Scientist: The target is photosystem II extrinsic protein V from cyanobacteria, and the binder is a 63-residue miniprotein.

Target sequence: LTEELRTFPINAQGDTAVLSLKEIKKGQQVFNAACAQCHALGVTRTNPDVNLSPEALALATPPRDNIAALVDYIKNPTTYDGFVEISELHPSLKSSDIFPKMRNISEDDLYNVAGYILLQPKVRGEQWG

Starting binder: PSQEEIDRLKQAFEDRADALDKAINKNDDDDLDEEEFNKTDILAAEGTYVLFLMWRLIRRLEQ

In silico complex, binder last:
């Protein structure tokens, strides 16, 4: 994994960051523990019409194709059109009583899992999503 | 199904989730081996699919 592959947009303004190999590995661990039940390999098992492909993330409202936006989504999940908060239906920091895997997720964990999600299409191509 | 049967299924789900976590997070060092990284993702995808089916069954039984 090159530094180029581990370079991601951190916001909608075009700023970027490089995640370390350690951060990527930690992101994998968080994803597999808290997300993969529904999102393994970038699909959404509960709703196959929406997935974690770069196209699907970019077309969300607001767009979710950067680290800050993915972190915000996990804190405040919404419908794809952005109009309705869905923390009672989707894992989040707000709903850890319903989704216990979320109870110990740190800010660093959020950063790392967002990086993992953005990495996967770069290494798996269309097999992600 | 009785509540006892549902509770046994919930326990089986948790046991299986714990076993999967241990199986895929055995190597806790900070190094990233790309082959092992990819194998971990495939194992997680397979194991979490079983967990997803169990979770969906449990939720239907609790309706």
């Amino acid at each position: 994994l090159t530094e180029e592959l581990r370079t991601f947009p951190i916001n909608a303004q075009g700023d970027t960051a490089v995640l370390s190999l350690k951060e990527i590995k930690k992101g994998q661990q968080v994803f597999n523990a808290a997300c993969a039940q529904c999102h393994a390999l970038g699909v959404t098992r509960t709703n196959p019409d929406v997935n974690l492909s770069p196209e699907a993330l970019a077309l969300a409202t607001p767009p979710r194709d950067n680290i800050a936006a993915l972190v915000d989504y996990i804190k405040n999940p919404t419908t794809y059109d952005g109009f309705v908060e869905i923390s009672e239906l989707h894992p989040s920091l707000k709903s850890s009583d319903i989704f216990p895997k979320m109870r110990n997720i740190s800010e660093d964990d959020l950063y790392n899992v967002a990086g993992y999600i953005l990495l996967q299409p770069k290494v798996r191509g269309e097999q992600w999503g | 199904p009785s509540q006892e049967e549902i509770d046994r299924l919930k326990q089986a789900f948790e046991d299986r989730a714990d076993a999967l976590d241990k199986a895929i997070n055995k190597n806790d060092d900070d190094d990233l081996d790309e082959e092992e990284f990819n194998k971990t993702d495939i194992l997680a995808a397979e194991g979490t699919y079983v967990l997803f089916l169990m979770w969906r069954l449990i939720r239907r039984l609790e309706q």

What is the site like?

Colleague: It is mostly helical. In the starting model, the binder's second helix runs from target Ile24, Gln28 and Tyr116 to a target loop carrying Arg45 and Thr46, with the binder's first helix and connecting loop alongside. All structures and outcomes here are computed predictions, untested by experiment. Each mutant is compared with the parent sequence, meaning the best design so far.

Scientist: Is F37M with I42V and L51I a gain-of-affinity combination?

Colleague: No, predicted affinity falls sharply. Binder Phe37 normally rests against target Ile24, Gln28 and Tyr116, while binder Ile42 and Leu51 only graze the surface. The mutant has no reliable placement. Flexible methionine may be a poor substitute for the flat ring, though the edits aren't separated.

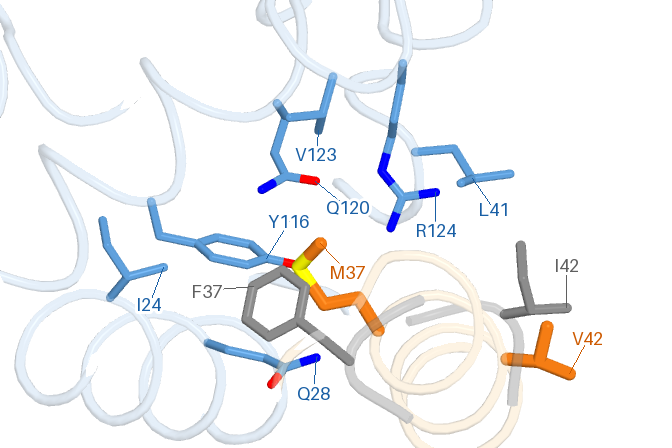
F37M and I42V near target Ile24, Gln28, Tyr116 and Arg124, with old side chains gray, new ones orange and target residues blue. Throughout, dashed lines are the polar contacts of just the one model drawn; some don't hold up in repeat predictions, and the text doesn't count them.

Scientist: Tell me whether L32F with T40G binds better or worse than the parent sequence.

Colleague: Better, by prediction, so both edits carry forward. In the binder's loop, Phe32 keeps leucine's contacts with target Leu1 and Leu21 and trades target Ile24 for Lys25. In the second helix, Gly40 gives up threonine's packing against target Gln28. Binder Phe37 also reaches target Lys25, although binder Ile24, Asp29 and Asp30 lose contacts. The new ring may cover the greasy patch better, or glycine may let the helix settle differently.

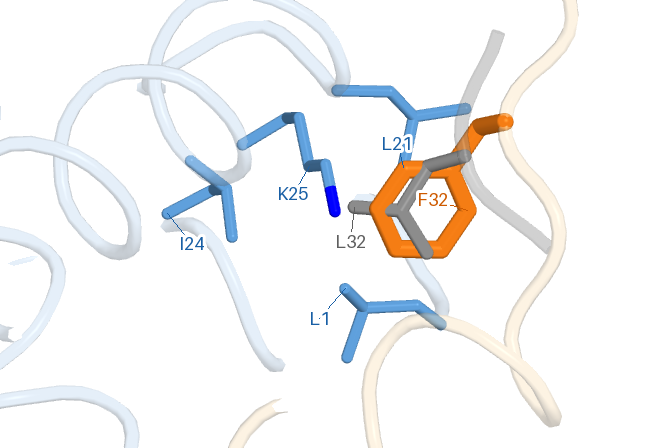
L32F beside target Leu1, Leu21, Ile24 and Lys25.

Scientist: Does F13Q with E14S reduce the binder's hold?

Colleague: Yes, the predicted hold is greatly reduced, and no dependable bound structure emerges. In the parent's first helix, Phe13 lies against target Gln37, and Glu14 brushes target Lys101. Losing either the aromatic face or the negative charge near lysine could be responsible.

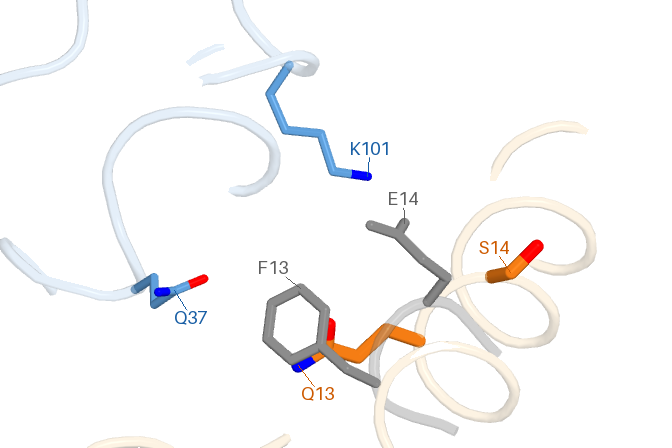
F13Q and E14S laid onto the parent's pose, near target Gln37 and Lys101.

Scientist: What are A17Q and L51I likely to do to binding?

Colleague: Likely diminish it. Binder Ala17, in the first helix, and Leu51, in the second, hardly reach the target, whereas their replacements press against target Lys101 and Gln37 respectively. Binder Glu14 even gains a salt bridge to target Arg103. These added contacts don't explain the decline.

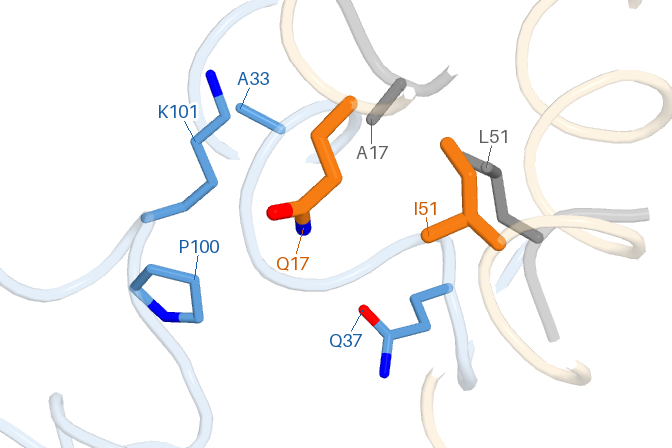
A17Q and L51I with target Ala33, Gln37, Pro100 and Lys101.

Scientist: In what direction, if any, would A17V, F37Y and F52Y move binding?

Colleague: Steeply downward, in the prediction. Binder Val17 meets target Lys101. Binder Tyr37 gains a hydrogen bond to target Gln120 but loses target Lys25 and Leu119. Further along that helix, Tyr52 bonds to the backbone of target Arg45 but loses target Gln37 and Thr46. Hydroxyls are costly to take out of water, so the new bonds may not repay the lost packing.

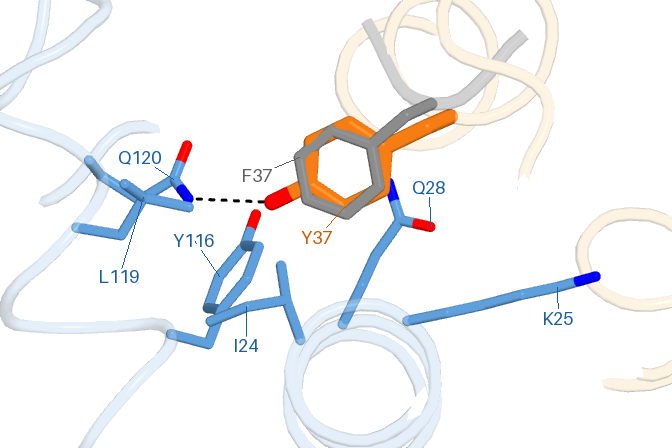
F37Y among target Ile24, Lys25, Gln28, Tyr116, Leu119 and Gln120.

Scientist: Estimate whether F37W, L51G and F52N improve, impair or maintain binding.

Colleague: They likely impair it severely, leaving no credible pose. Tryptophan may be too bulky for the space binder Phe37 occupies. Asparagine removes the binder ring that covers target Gln37, Arg45 and Thr46, and glycine can loosen a helix. Any of these could contribute.

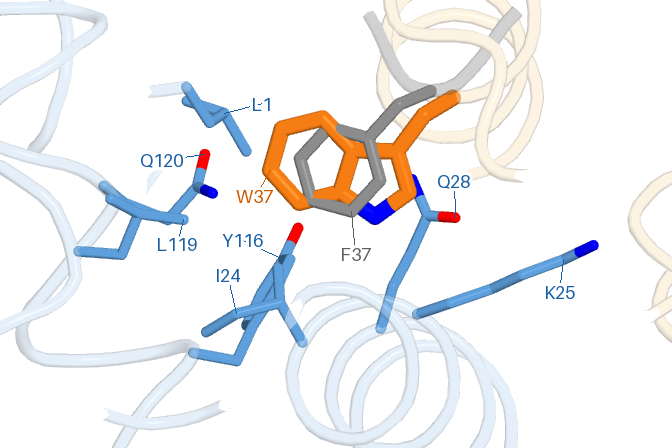
F37W among target Ile24, Lys25, Gln28, Tyr116 and Leu119.

Scientist: Does F37L with D41Q bring a gain in affinity?

Colleague: No, computed affinity is far lower, and the mutant can't be placed with confidence. In the parent's second helix, Asp41 hydrogen-bonds to target Gln28 and Tyr116 and forms a salt bridge with target Arg124. Neutral glutamine cannot supply that charge pairing, and leucine offers less surface than binder Phe37, so both edits are suspect.

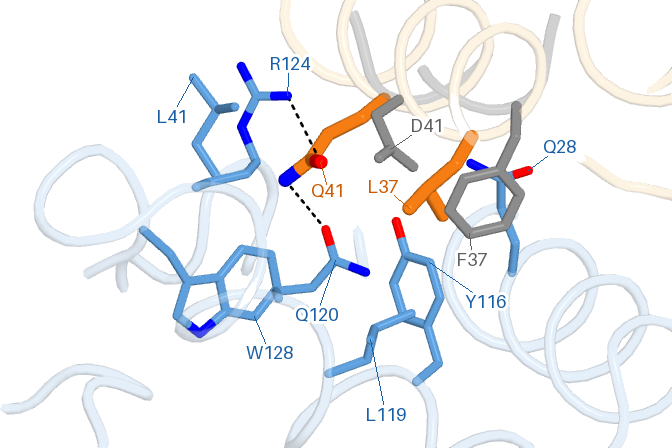
F37L and D41Q near target Gln28, Tyr116, Leu119 and Arg124.

Scientist: Do E14K, E34N and F52Y leave binding better or worse?

Colleague: Much worse, as modelled, with no trustworthy pose. Binder position 14 turns positive near target Lys101, which could cause repulsion. The other edits alter binder Glu34, which bonds to the backbone of target Leu1, and the binder ring beside target Arg45. Their shares are unclear.

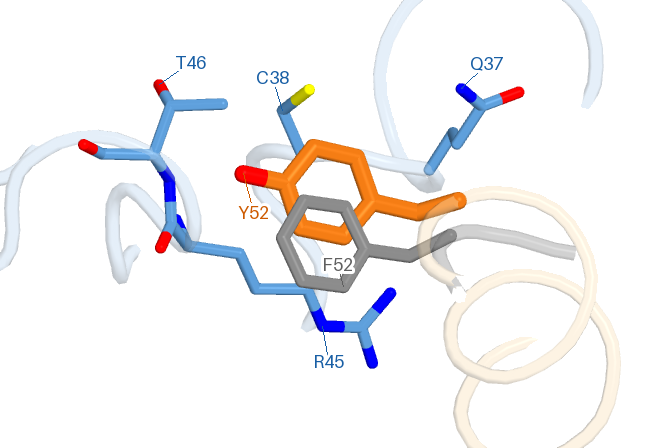
F52Y laid onto the parent's pose, beside target Gln37, Cys38, Arg45 and Thr46.

Scientist: Would E14K with A44E loosen the hold on the target?

Colleague: Yes, the expected hold is far weaker, and the binder's position becomes uncertain. Binder Ala44, in the second helix, sits against target Asn32, where a long, charged glutamate may not fit. The charge reversal at binder position 14 recurs, though, so crowding is only one explanation.

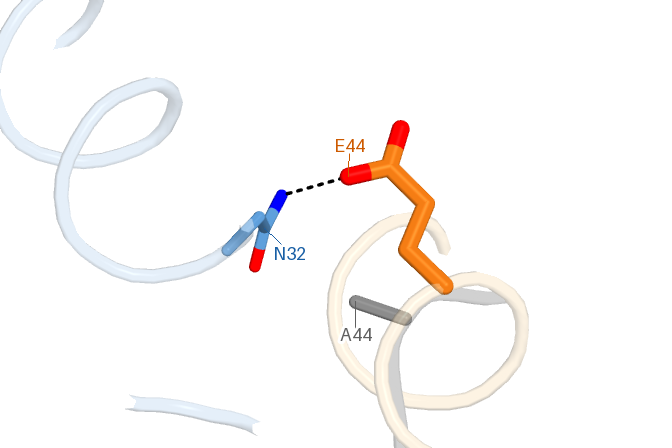
A44E next to target Asn32.

Scientist: What's I42L with F52L likely to do?

Colleague: Likely weaken binding. Binder position 42 stays peripheral. Binder Leu52 still meets target Gln37 and Arg45 but misses Thr46, while binder Thr48 loses a backbone hydrogen bond to target Arg45 and binder Trp55 leaves target Gln37. The broader ring may help seat this end of the helix.

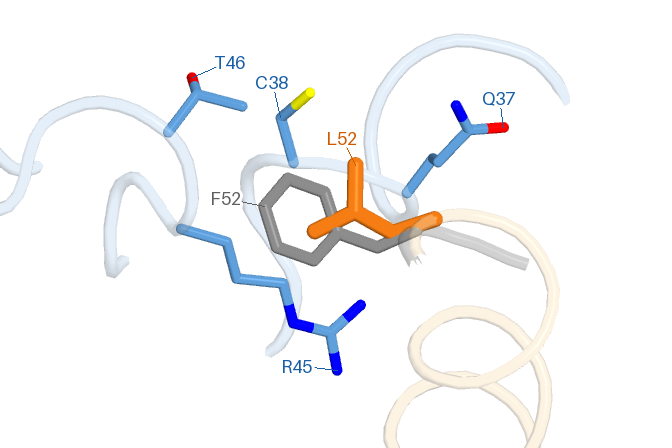
F52L with target Gln37, Cys38, Arg45 and Thr46.

Scientist: Which way, if any, would E34D and A45Q move binding?

Colleague: Far downward, by prediction. At the start of the binder's second helix, the shorter Asp34 loses the hydrogen bond to target Leu1. Binder Gln45 keeps alanine's contact with target Leu41 and its backbone bond to target Arg45, but binder Asp41 stops packing against target Tyr116. Glutamine's bulk may shift the helix, though these modest changes hardly explain so large a drop.

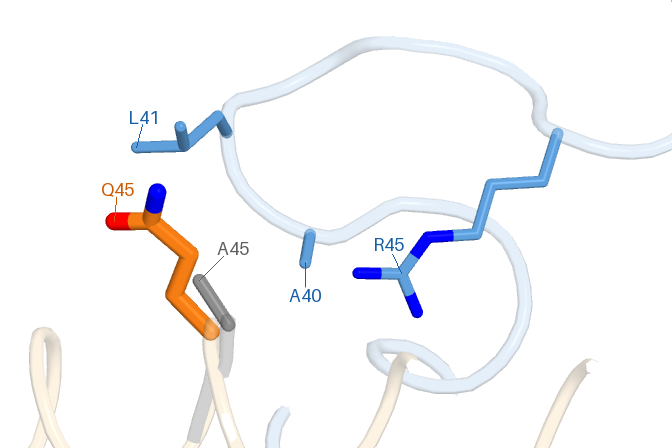
A45Q near target Ala40, Leu41 and Arg45.

Scientist: Estimate whether F13Y, E34A and Y49V improve, impair or maintain binding.

Colleague: They likely improve it, and all three join the parent sequence. Binder Tyr13 keeps the ring against target Gln37 and adds a hydrogen bond to it, a natural pairing with a polar neighbor. Binder Ala34 lets go of target Leu1, and binder Val49 only skims target Arg45, so those old contacts appear dispensable. Meanwhile binder Glu14 gains a salt bridge to target Lys101, binder Asn38 bonds to target Arg124, and binder Leu51 meets target Gln37. No single edit can take the credit.

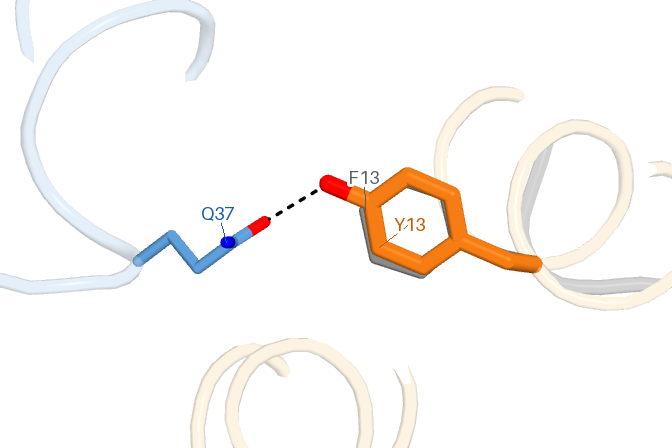
F13Y beside target Gln37.

Scientist: Is D21L with F37V and N38R a gain-of-affinity combination?

Colleague: No, predicted affinity drops greatly. Leu21, in the binder's first helix, gains packing against target Asn32 and Ala33. But binder Val37 keeps only target Gln28, abandoning Ile24, Lys25, Tyr116 and Leu119. Binder Arg38 loses the bond to target Arg124 and may repel it. The new packing apparently cannot compensate.

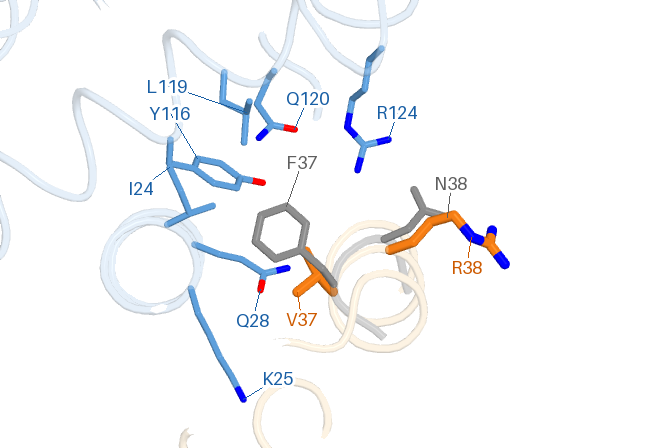
F37V and N38R near target Ile24, Gln28, Tyr116, Leu119 and Arg124.

Scientist: Tell me whether Y13I with I42V binds better or worse.

Colleague: Far worse, as computed. Binder Ile13 loses both the packing and the hydrogen bond with target Gln37, while binder position 42 remains at the fringe of target Arg124. That points toward the missing ring, although valine's effect isn't isolated.

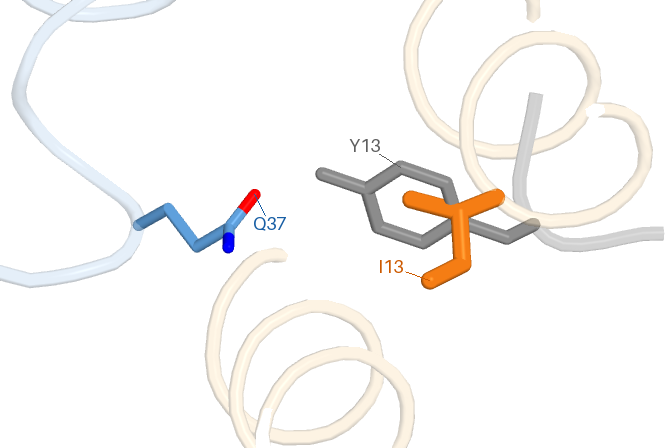
Y13I beside target Gln37.

Scientist: Does F37N with L51F reduce the hold?

Colleague: Yes, the modelled hold is much weaker, with no convincing bound arrangement. Small, polar asparagine seems ill suited to replace binder Phe37 against target Ile24 and Leu119. Phenylalanine might also crowd target Gln37, where binder Leu51 rests.

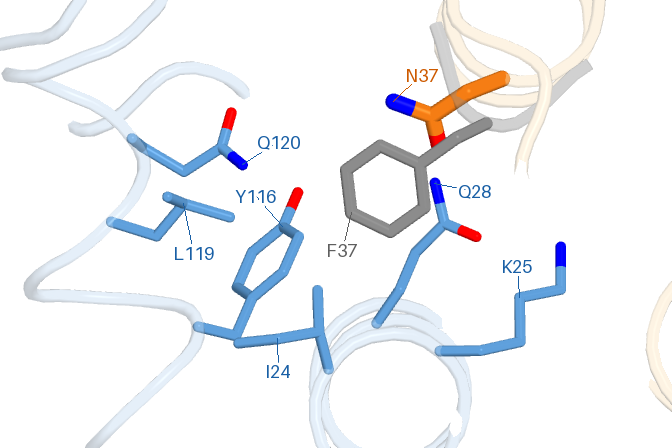
F37N laid onto the parent's pose, among target Ile24, Gln28, Tyr116 and Leu119.

Scientist: What are I24Q, A45T and V49Y likely to do?

Colleague: Likely diminish binding greatly, and no reliable pose remains. Ile24, in the binder's first helix, only grazes target Asn32, and V49Y restores a residue that earlier parents accommodate. Suspicion therefore leans toward binder position 45, where branched threonine may fit poorly against target Leu41 and Arg45.

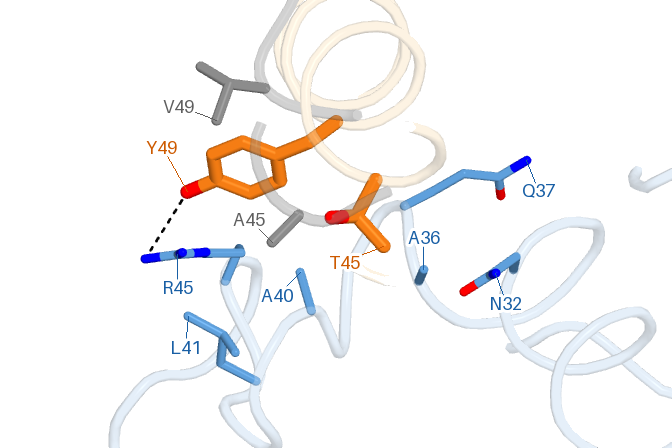
A45T and V49Y near target Ala40, Leu41 and Arg45.

Scientist: In what direction, if any, would T48S, V49Y and F52Y move binding?

Colleague: Downward, by prediction. Binder Ser48 keeps threonine's hydrogen bonds to target Ala36 and Arg45 but, lacking the methyl group, loses target Gln37. Binder Tyr49 regains packing against target Arg45. Binder Tyr52 bonds to that arginine's backbone but loses target Cys38 and Thr46. Again, an added hydrogen bond may not offset lost packing.

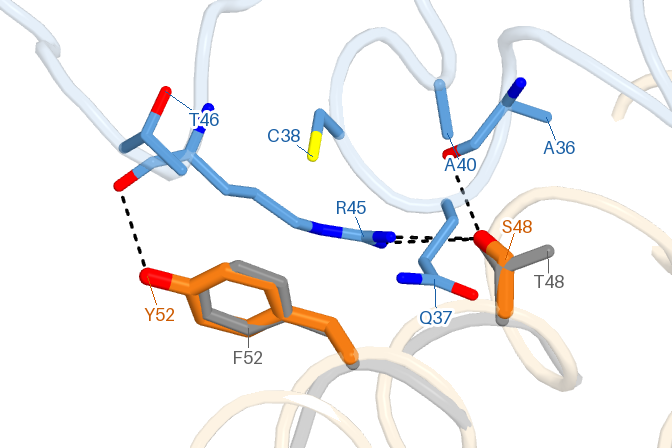
T48S and F52Y with target Ala36, Gln37, Cys38, Arg45 and Thr46.

Scientist: Which design comes out best overall?

Colleague: The one carrying L32F, T40G, F13Y, E34A and Y49V. It is predicted to bind far better than the start, with a confidently modelled interface.

Its sequence: PSQEEIDRLKQAYEDRADALDKAINKNDDDDFDAEEFNKGDILAAEGTVVLFLMWRLIRRLEQ

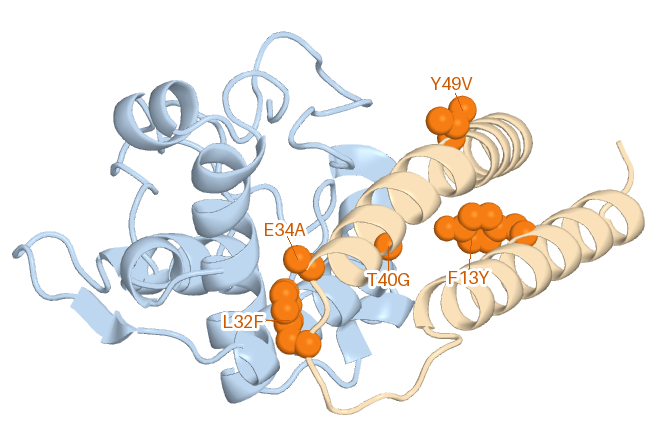
The whole final complex, with the target pale blue, the binder pale orange and side chains that differ from the start as orange spheres.

Scientist: So what does this target want from a binder?

Colleague: The predictions favor well-fitted aromatic rings: binder Phe37 against target Ile24, Lys25, Gln28, Tyr116 and Leu119, binder Phe52 against target Gln37, Cys38, Arg45 and Thr46, and binder Tyr13 against target Gln37. Binder Phe32 adds cover for target Leu1 and Leu21.

They also favor matched polar groups. Binder Asp41 engages target Gln28, Tyr116 and Arg124, supported by binder Asn38. Binder Thr48 bonds to target Ala36 and Arg45, and binder Glu14 pairs with target Lys101. Alanine appears to suit the close approach at binder positions 44 and 45.

Because the edits come in groups, the warnings are inferences. The predictions disfavor replacing binder Phe37 or Phe52, even with tyrosine, removing the ring at binder position 13, enlarging those alanines, or putting positive charge at binder positions 14 or 38. Extra contacts alone don't ensure better predicted binding, especially when existing packing is lost.